Client: Which part of the target's surface does this nanobody cover? The target is an ANR family transcriptional regulator from Serratia marcescens, possibly just one domain of it.

Target sequence: MTTTNGVDKTAEALAAAMFAPGSSRERHRLLSTQAAQLERNGQYDAAMRTWMQAANQALYDVERHWCESRAQWCEQCLQRQG

Starting nanobody: DVQLVESGGGVVQPGGSLRLSCVASGYTFGIRIMGWYRQAPGKEREKVAHIVGRTYIEYADSAKGRFTISRDESKNTVYLQMNSLRPEDTAAYYCRAFNYLRGRDYWGQGTLVTVSS

Backbone model:
Amino acid sequence: MTTTNGVDKTAEALAAAMFAPGSSRERHRLLSTQAAQLERNGQYDAAMRTWMQAANQALYDVERHWCESRAQWCEQCLQRQG
Amino acid sequence: DVQLVESGGGVVQPGGSLRLSCVASGYTFGIRIMGWYRQAPGKEREKVAHIVGRTYIEYADSAKGRFTISRDESKNTVYLQMNSLRPEDTAAYYCRAFNYLRGRDYWGQGTLVTVSS
């Protein structure tokens, strides 16, 4: 019986937290990939919104600035429709 | 260079309202994203609201329904109308602008908001 194996239980809890859905790292990668695909397809409103969500999940300023630059590019593409 | 000047902070009672303003001056060409962040003592700076261009607006969950961001592009000014203020809204509020032509953030000096009974 492994009921006294608290080290395993603690390690299991830590690993679950590290791989939890919705981590900033995983969310940023998913959103950036989705935004890039939307932008490539010419769906600029959706791309702009998705780039801003990716920026929200960025851990580093350089990643956030890159996402915001892409969002701003998409916003300008929308403005040119007018 | 870009300069951001905030105003409108102060002391208010819970349930009160304040309107913050941020005027951008200098090289403002290339600024399409402006917004507000806040920092309470001992906490990390957190986003409150952003506006991209004229129409895309994001709010932090804590601000939704109580705060309204708006922008007057002709005056290079962004506003934050804060209603139904709570003690947890007490913080220094900072204006932020991102200039994609310069590839950098600009930050104001901050304006203090205190919500206390």
């Amino acid at each position: 019986m492994t009921t006294t194996n608290g080290v395993d239980k603690t390690a299991e809890a830590l690993a679950a937290a590290m791989f939890a859905p919705g981590s900033s790292r995983e969310r940023h990668r998913l959103l950036s990939t989705q935004a890039a695909q939307l932008e490539r397809n010419g769906q600029y409103d959706a791309a702009m919104r998705t780039w801003m969500q990716a920026a929200n999940q960025a851990l580093y300023d350089v990643e956030r600035h890159w996402c915001e630059s892409r969002a701003q590019w998409c916003e300008q593409c929308l403005q040119r429709q007018g | 260079d870009v300069q951001l000047v905030e105003s409108g902070g102060g002391v208010v009672q819970p349930g009160g309202s304040l309107r913050l303003s941020c005027v951008a001056s200098g090289y403002t060409f290339g600024i399409r994203i402006m917004g507000w962040y806040r920092q309470a003592p001992g906490k990390e700076r957190e986003k409150v609201a952003h506006i991209v261009g004229r129409t895309y607006i994001e709010y932090a969950d804590s601000a939704k329904g109580r705060f309204t961001i708006s922008r007057d592009e002709s005056k290079n000014t962004v506003y934050l109308q804060m209603n139904s203020l709570r003690p947890e809204d007490t913080a220094a509020y900072y204006c932020r602008a991102f200039n994609y032509l310069r590839g950098r953030d600009y930050w104001g000096q901050g304006t203090l908001v205190t919500v206390s009974s």

Consultant: It covers a helical surface spanning target residues M48 to N56 and R64 to Q79, where methionines lie among polar and charged side chains. Numbering runs sequentially along each chain, with no antibody scheme. All structures and outcomes here are computed rather than measured, and reflect a prediction model's assessment of each variant's interface.

Client: What does the opening round, V52->F in the binder's CDR2, do?

Consultant: The modelled interaction gets weaker. The valine rests against target M48, M52 and E75, while the phenylalanine variant has no reliable placement. The ring may be too large for that space.

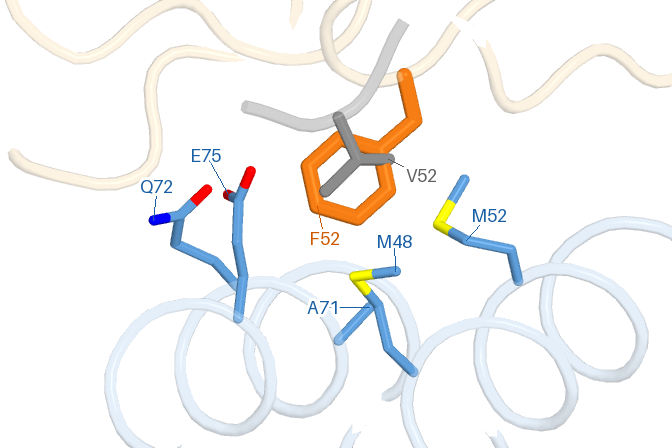
V52->F near target M48, M52, A71, Q72 and E75, with the old side chain gray, the new one orange and target residues blue. These views use one predicted model apiece and draw its polar contacts as dashes; only those that persist from model to model count as bonds in the text.

Client: And G53->R, next door?

Consultant: Computed binding goes down sharply. The glycine only grazes target E75. Arginine might seem a natural partner for that acid, but the model finds no convincing pose. Perhaps the loop needs glycine's small size or backbone freedom.

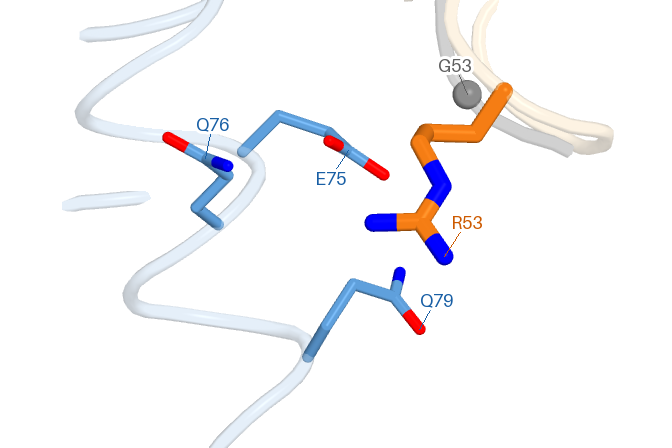
G53->R laid onto the earlier pose, beside target E75, Q76 and Q79.

Client: How does R32->W in CDR1 fare?

Consultant: It is predicted to bind far more weakly. Binder R32 lies against target Q72 and forms a salt bridge with E75. Tryptophan cannot supply that charge pairing, and the complex becomes uncertain.

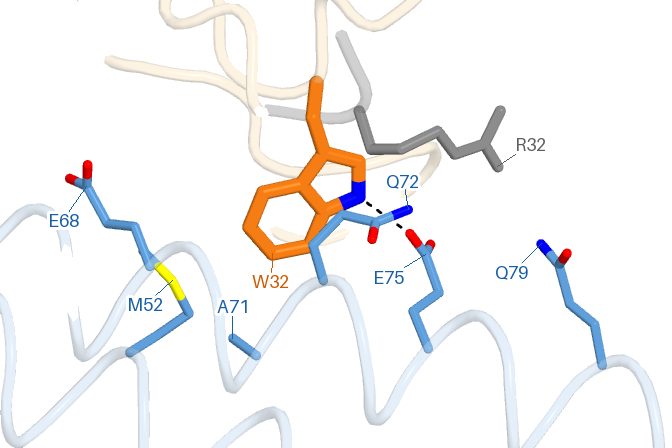
R32->W with target residues including E68, Q72 and E75.

Client: What about Y100->R in CDR3?

Consultant: It outperforms the start in silico and becomes the working design. The tyrosine packs against target Q72 and Q76 and hydrogen-bonds to Q76, whereas the arginine lies along S69 and Q72. A flexible, polar side chain may suit this polar stretch, though the contacts alone don't explain the gain.

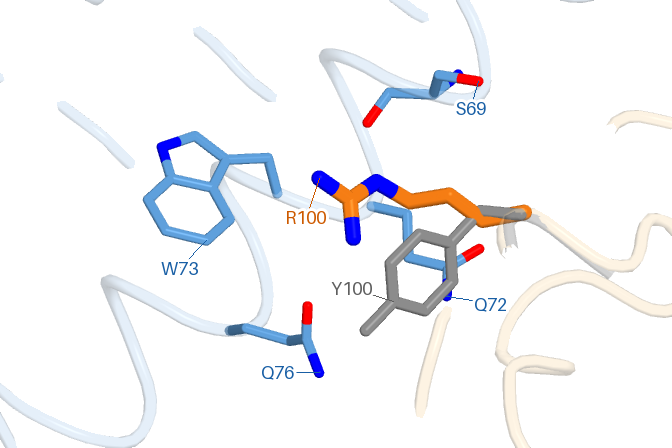
Y100->R with target S69, Q72, W73 and Q76.

Client: With that carried forward, what does F98->M do in the same loop?

Consultant: The replacement is computed to be unfavorable. Methionine touches the same target residues as phenylalanine, H65, E68 and S69, and adds a backbone hydrogen bond to Q72. CDR1 also picks up contacts with Q72 and Q76, while binder G30 loses its backbone bond to Q72. A flat, rigid ring probably fits this patch better than a flexible chain.

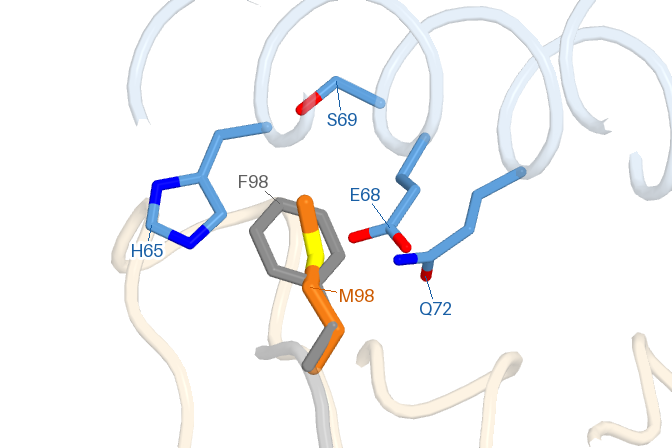
F98->M against target H65, E68, S69 and Q72.

Client: And R32->H?

Consultant: It underperforms the working design badly in silico, with no dependable pose. Histidine is shorter than arginine and mostly uncharged at neutral pH, so it is probably a poor partner for target E75.

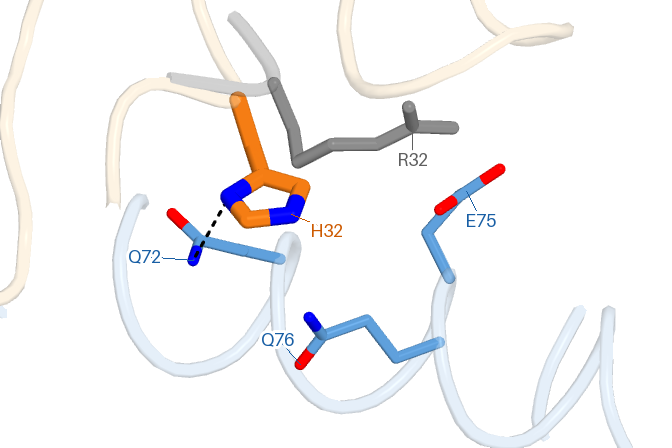
R32->H near target Q72, E75 and Q76.

Client: What happens with I31->F in CDR1?

Consultant: Computed binding goes down. The isoleucine just brushes target Q72, and the phenylalanine makes no lasting contact. Elsewhere, binder G103 gains a backbone hydrogen bond to target H65, but binder R100 comes close to target R70. Repulsion between those positive charges may contribute.

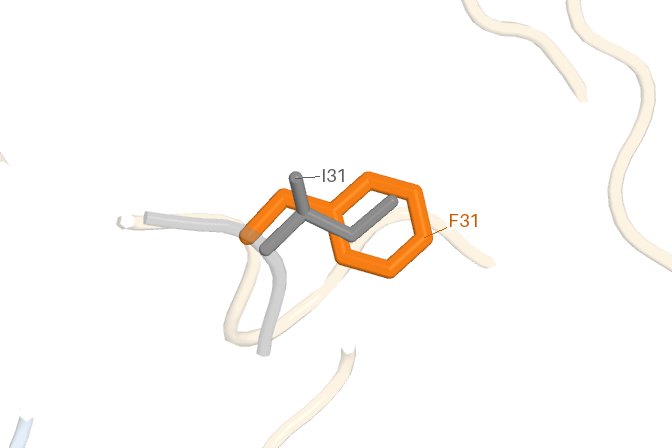
I31->F, with no target residue close enough to be drawn.

Client: How about R32->K?

Consultant: The modelled interaction gets much weaker. Lysine keeps the positive charge and the packing against target Q72, but the salt bridge to E75 is gone. That suggests charge alone is insufficient, and that arginine's reach and broad guanidinium group matter.

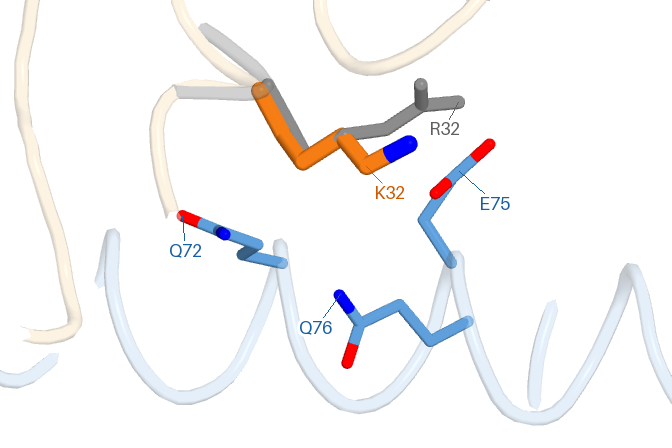
R32->K near target Q72, E75 and Q76.

Client: What does Y56->E do in CDR2?

Consultant: It is computed to be strongly unfavorable, and the binder has no trustworthy placement. The tyrosine covers target M48, R49 and M52. Glutamate could in principle pair with R49, but it would trade a broad ring for a charge beside two greasy methionines.

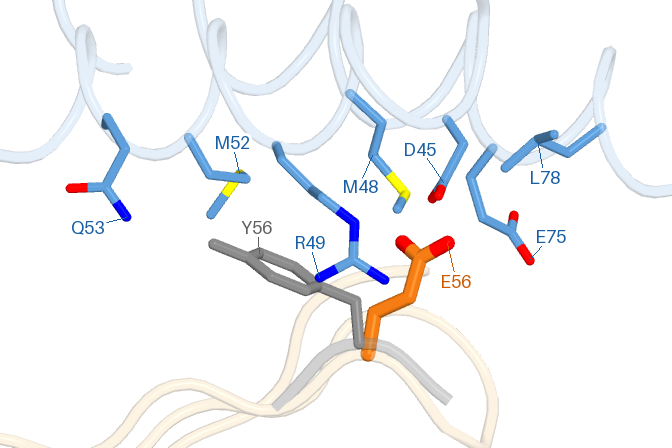
Y56->E laid onto the earlier pose, with target residues including M48, R49 and M52.

Client: And R32->N?

Consultant: This variant is predicted to bind much more weakly and lacks a settled pose. Asparagine can hydrogen-bond, but it is short and neutral, so it cannot reproduce the salt bridge to target E75.

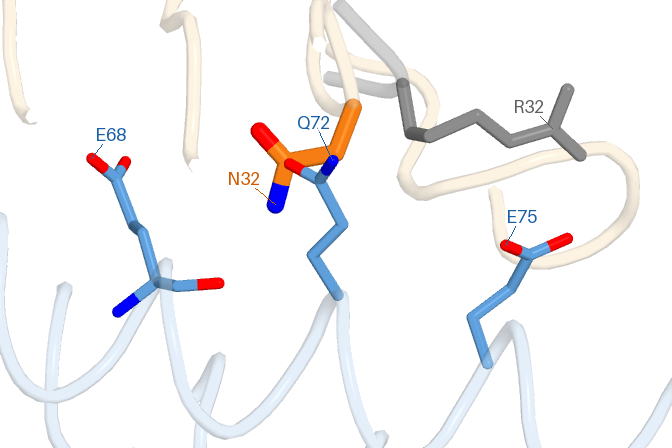
R32->N laid onto the earlier pose, near target E68, Q72 and E75.

Client: What about Y56->R?

Consultant: Computed binding falls steeply, again without a credible complex. Arginine would bring a positive charge next to target R49. Since both charges do poorly here, the likelier common cause is losing the ring that covers M48 and M52.

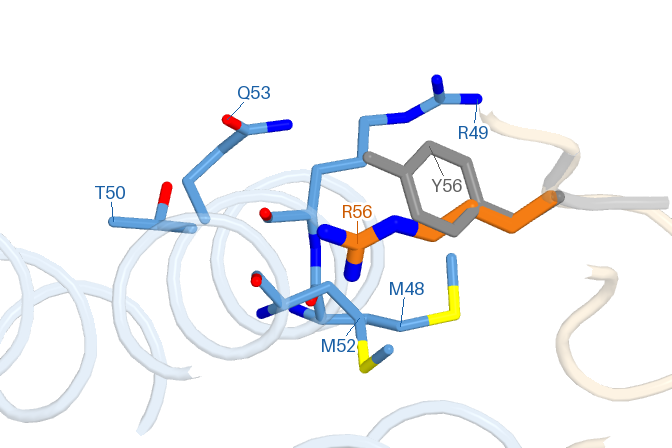
Y56->R laid onto the earlier pose, with target residues including M48, R49 and M52.

Client: How does I33->L in CDR1 turn out?

Consultant: It is predicted to bind more tightly, and it joins R100 in the working design. Leucine keeps isoleucine's contacts with target M52 and E68 and also reaches Q72. Binder R32 and F98 gain backbone hydrogen bonds to Q72, while G30 loses its own and H50 leaves target M52. Moving the side chain's branch one carbon outward may let the loops settle better around Q72.

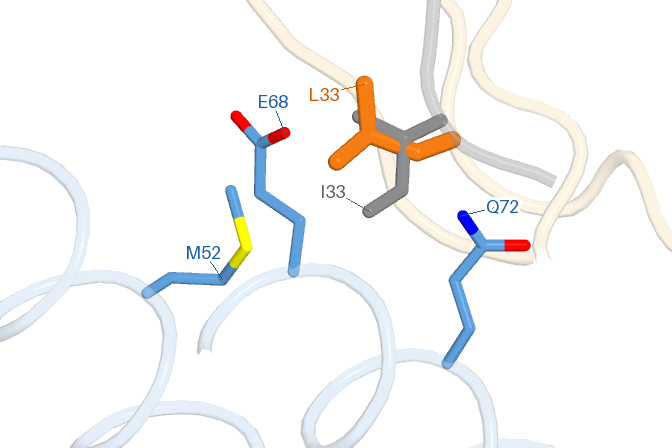
I33->L with target M52, E68 and Q72.

Client: What does V52->F do on this background?

Consultant: The modelled interaction gets far weaker. Valine now touches target M52, Q72 and E75, and phenylalanine keeps the first two but exchanges E75 for M48 and A71. Binder R32 loses its backbone bond to Q72, L33 loses its Q72 contact, and F98 comes off S69. The ring seems to make room at its neighbors' expense.

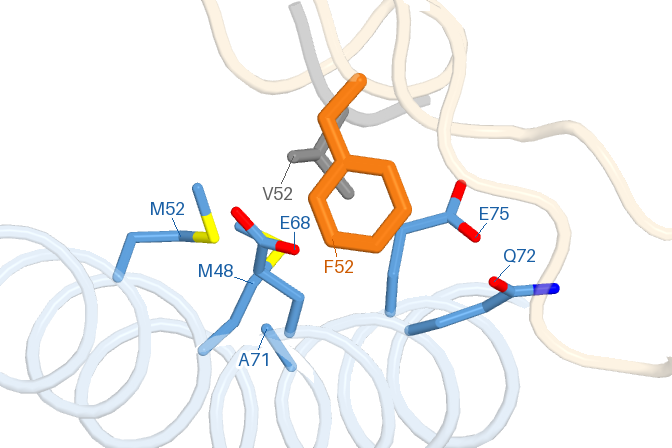
V52->F with target M48, M52, E68, A71, Q72 and E75.

Client: And F98->Y?

Consultant: Computed binding is essentially unchanged, so the working design keeps phenylalanine. Tyrosine preserves the packing on target H65, E68 and S69. It gains hydrogen bonds to S69 and the H65 backbone, but lacks the backbone bond to Q72. Together with the methionine result, this points to the ring as the useful feature.

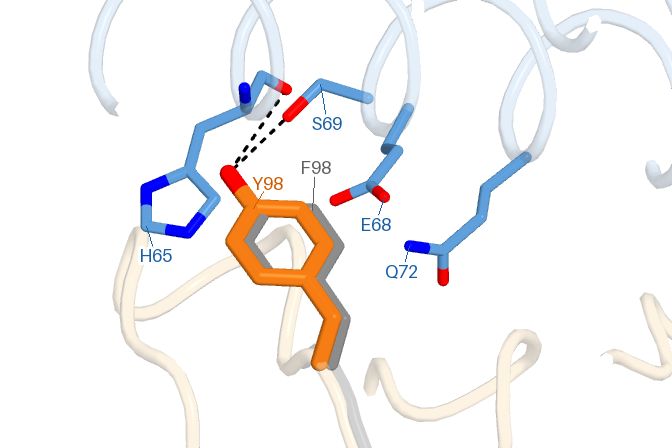
F98->Y against target H65, E68, S69 and Q72.

Client: What about G30->L in CDR1?

Consultant: It performs about the same in silico and is not kept. Glycine skims target Q72, and leucine skims Q72 and Q76. The position appears too peripheral for the extra bulk to matter.

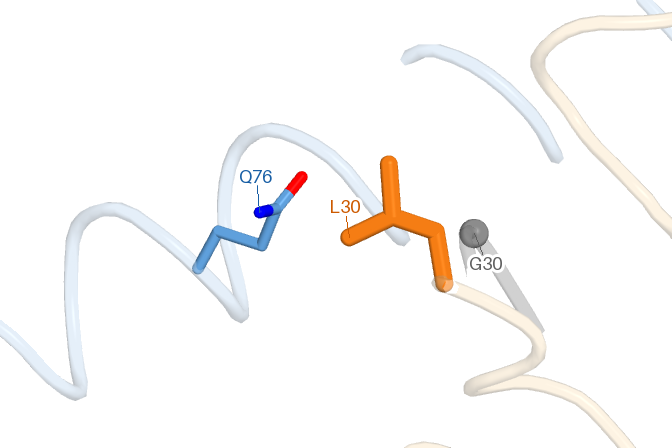
G30->L near target Q76.

Client: How does R96->P in CDR3 fare?

Consultant: Computed binding goes down a great deal. Binder R96 forms a salt bridge with target E68, despite sitting near the positive R64. Proline makes no stable contact, and binder R100 slips off Q72. New contacts from binder L33 to Q72 and V52 to M48 don't compensate. Proline may also distort the base of the loop.

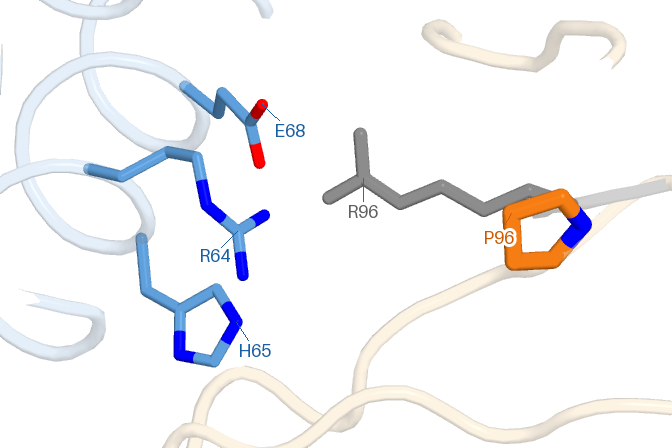
R96->P with target R64, H65 and E68.

Client: And R96->Y?

Consultant: It underperforms by a wide margin in silico. The binder adopts a different pose, in which the tyrosine only grazes target R49. Both replacements here remove the E68 salt bridge, which suggests that it helps hold the binder in place.

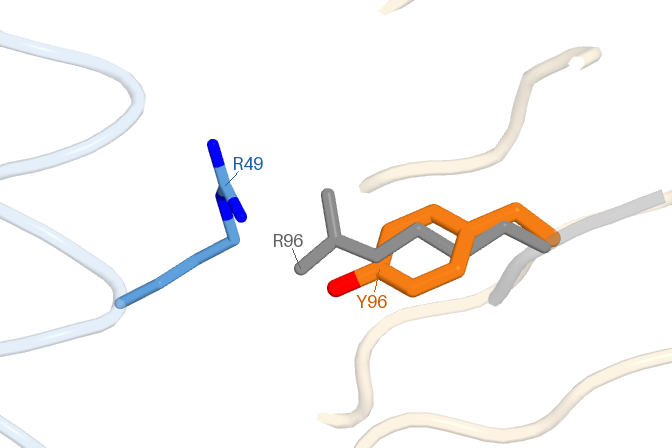
R96->Y near target R49, with the old binder laid onto the new pose.

Client: Which design comes out best overall?

Consultant: The one carrying I33->L + Y100->R. It is predicted to bind far more tightly than the start, although confidence in its interface is only moderate. In this model, binder R100 lies along target S69, Q72 and W73 and hydrogen-bonds to Q76.

Final sequence: DVQLVESGGGVVQPGGSLRLSCVASGYTFGIRLMGWYRQAPGKEREKVAHIVGRTYIEYADSAKGRFTISRDESKNTVYLQMNSLRPEDTAAYYCRAFNRLRGRDYWGQGTLVTVSS

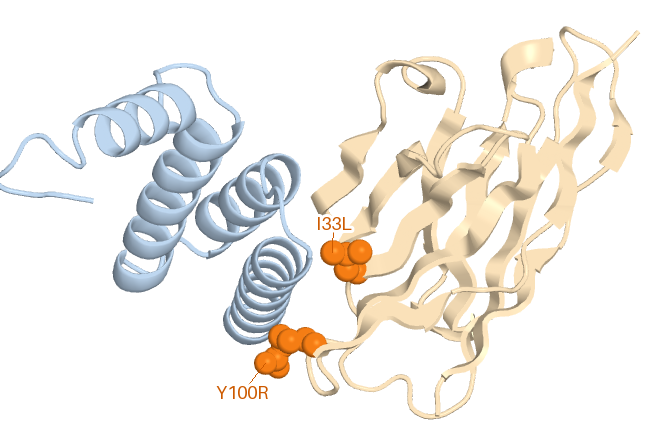
The whole final complex, with the target pale blue, the binder pale orange and the side chains that differ from the start as orange spheres.

Client: So what does this target want from a binder?

Consultant: The predictions favor arginines at binder positions 32 and 96, paired with target E75 and E68. Around target M52, they favor leucine at 33, a compact valine at 52 and the tyrosine ring at 56. They also favor an aromatic ring at 98 over target H65, E68 and S69, and arginine at 100 beside Q72, a target residue that all three loops touch. Binder K47, E58 and D105 add hydrogen bonds to target N56 and H65, but their importance is untested.

The predictions argue against replacing R32, even with lysine, or giving up R96. They also disfavor a charge at 56, methionine at 98, phenylalanine at 31 or 52, and arginine in place of G53.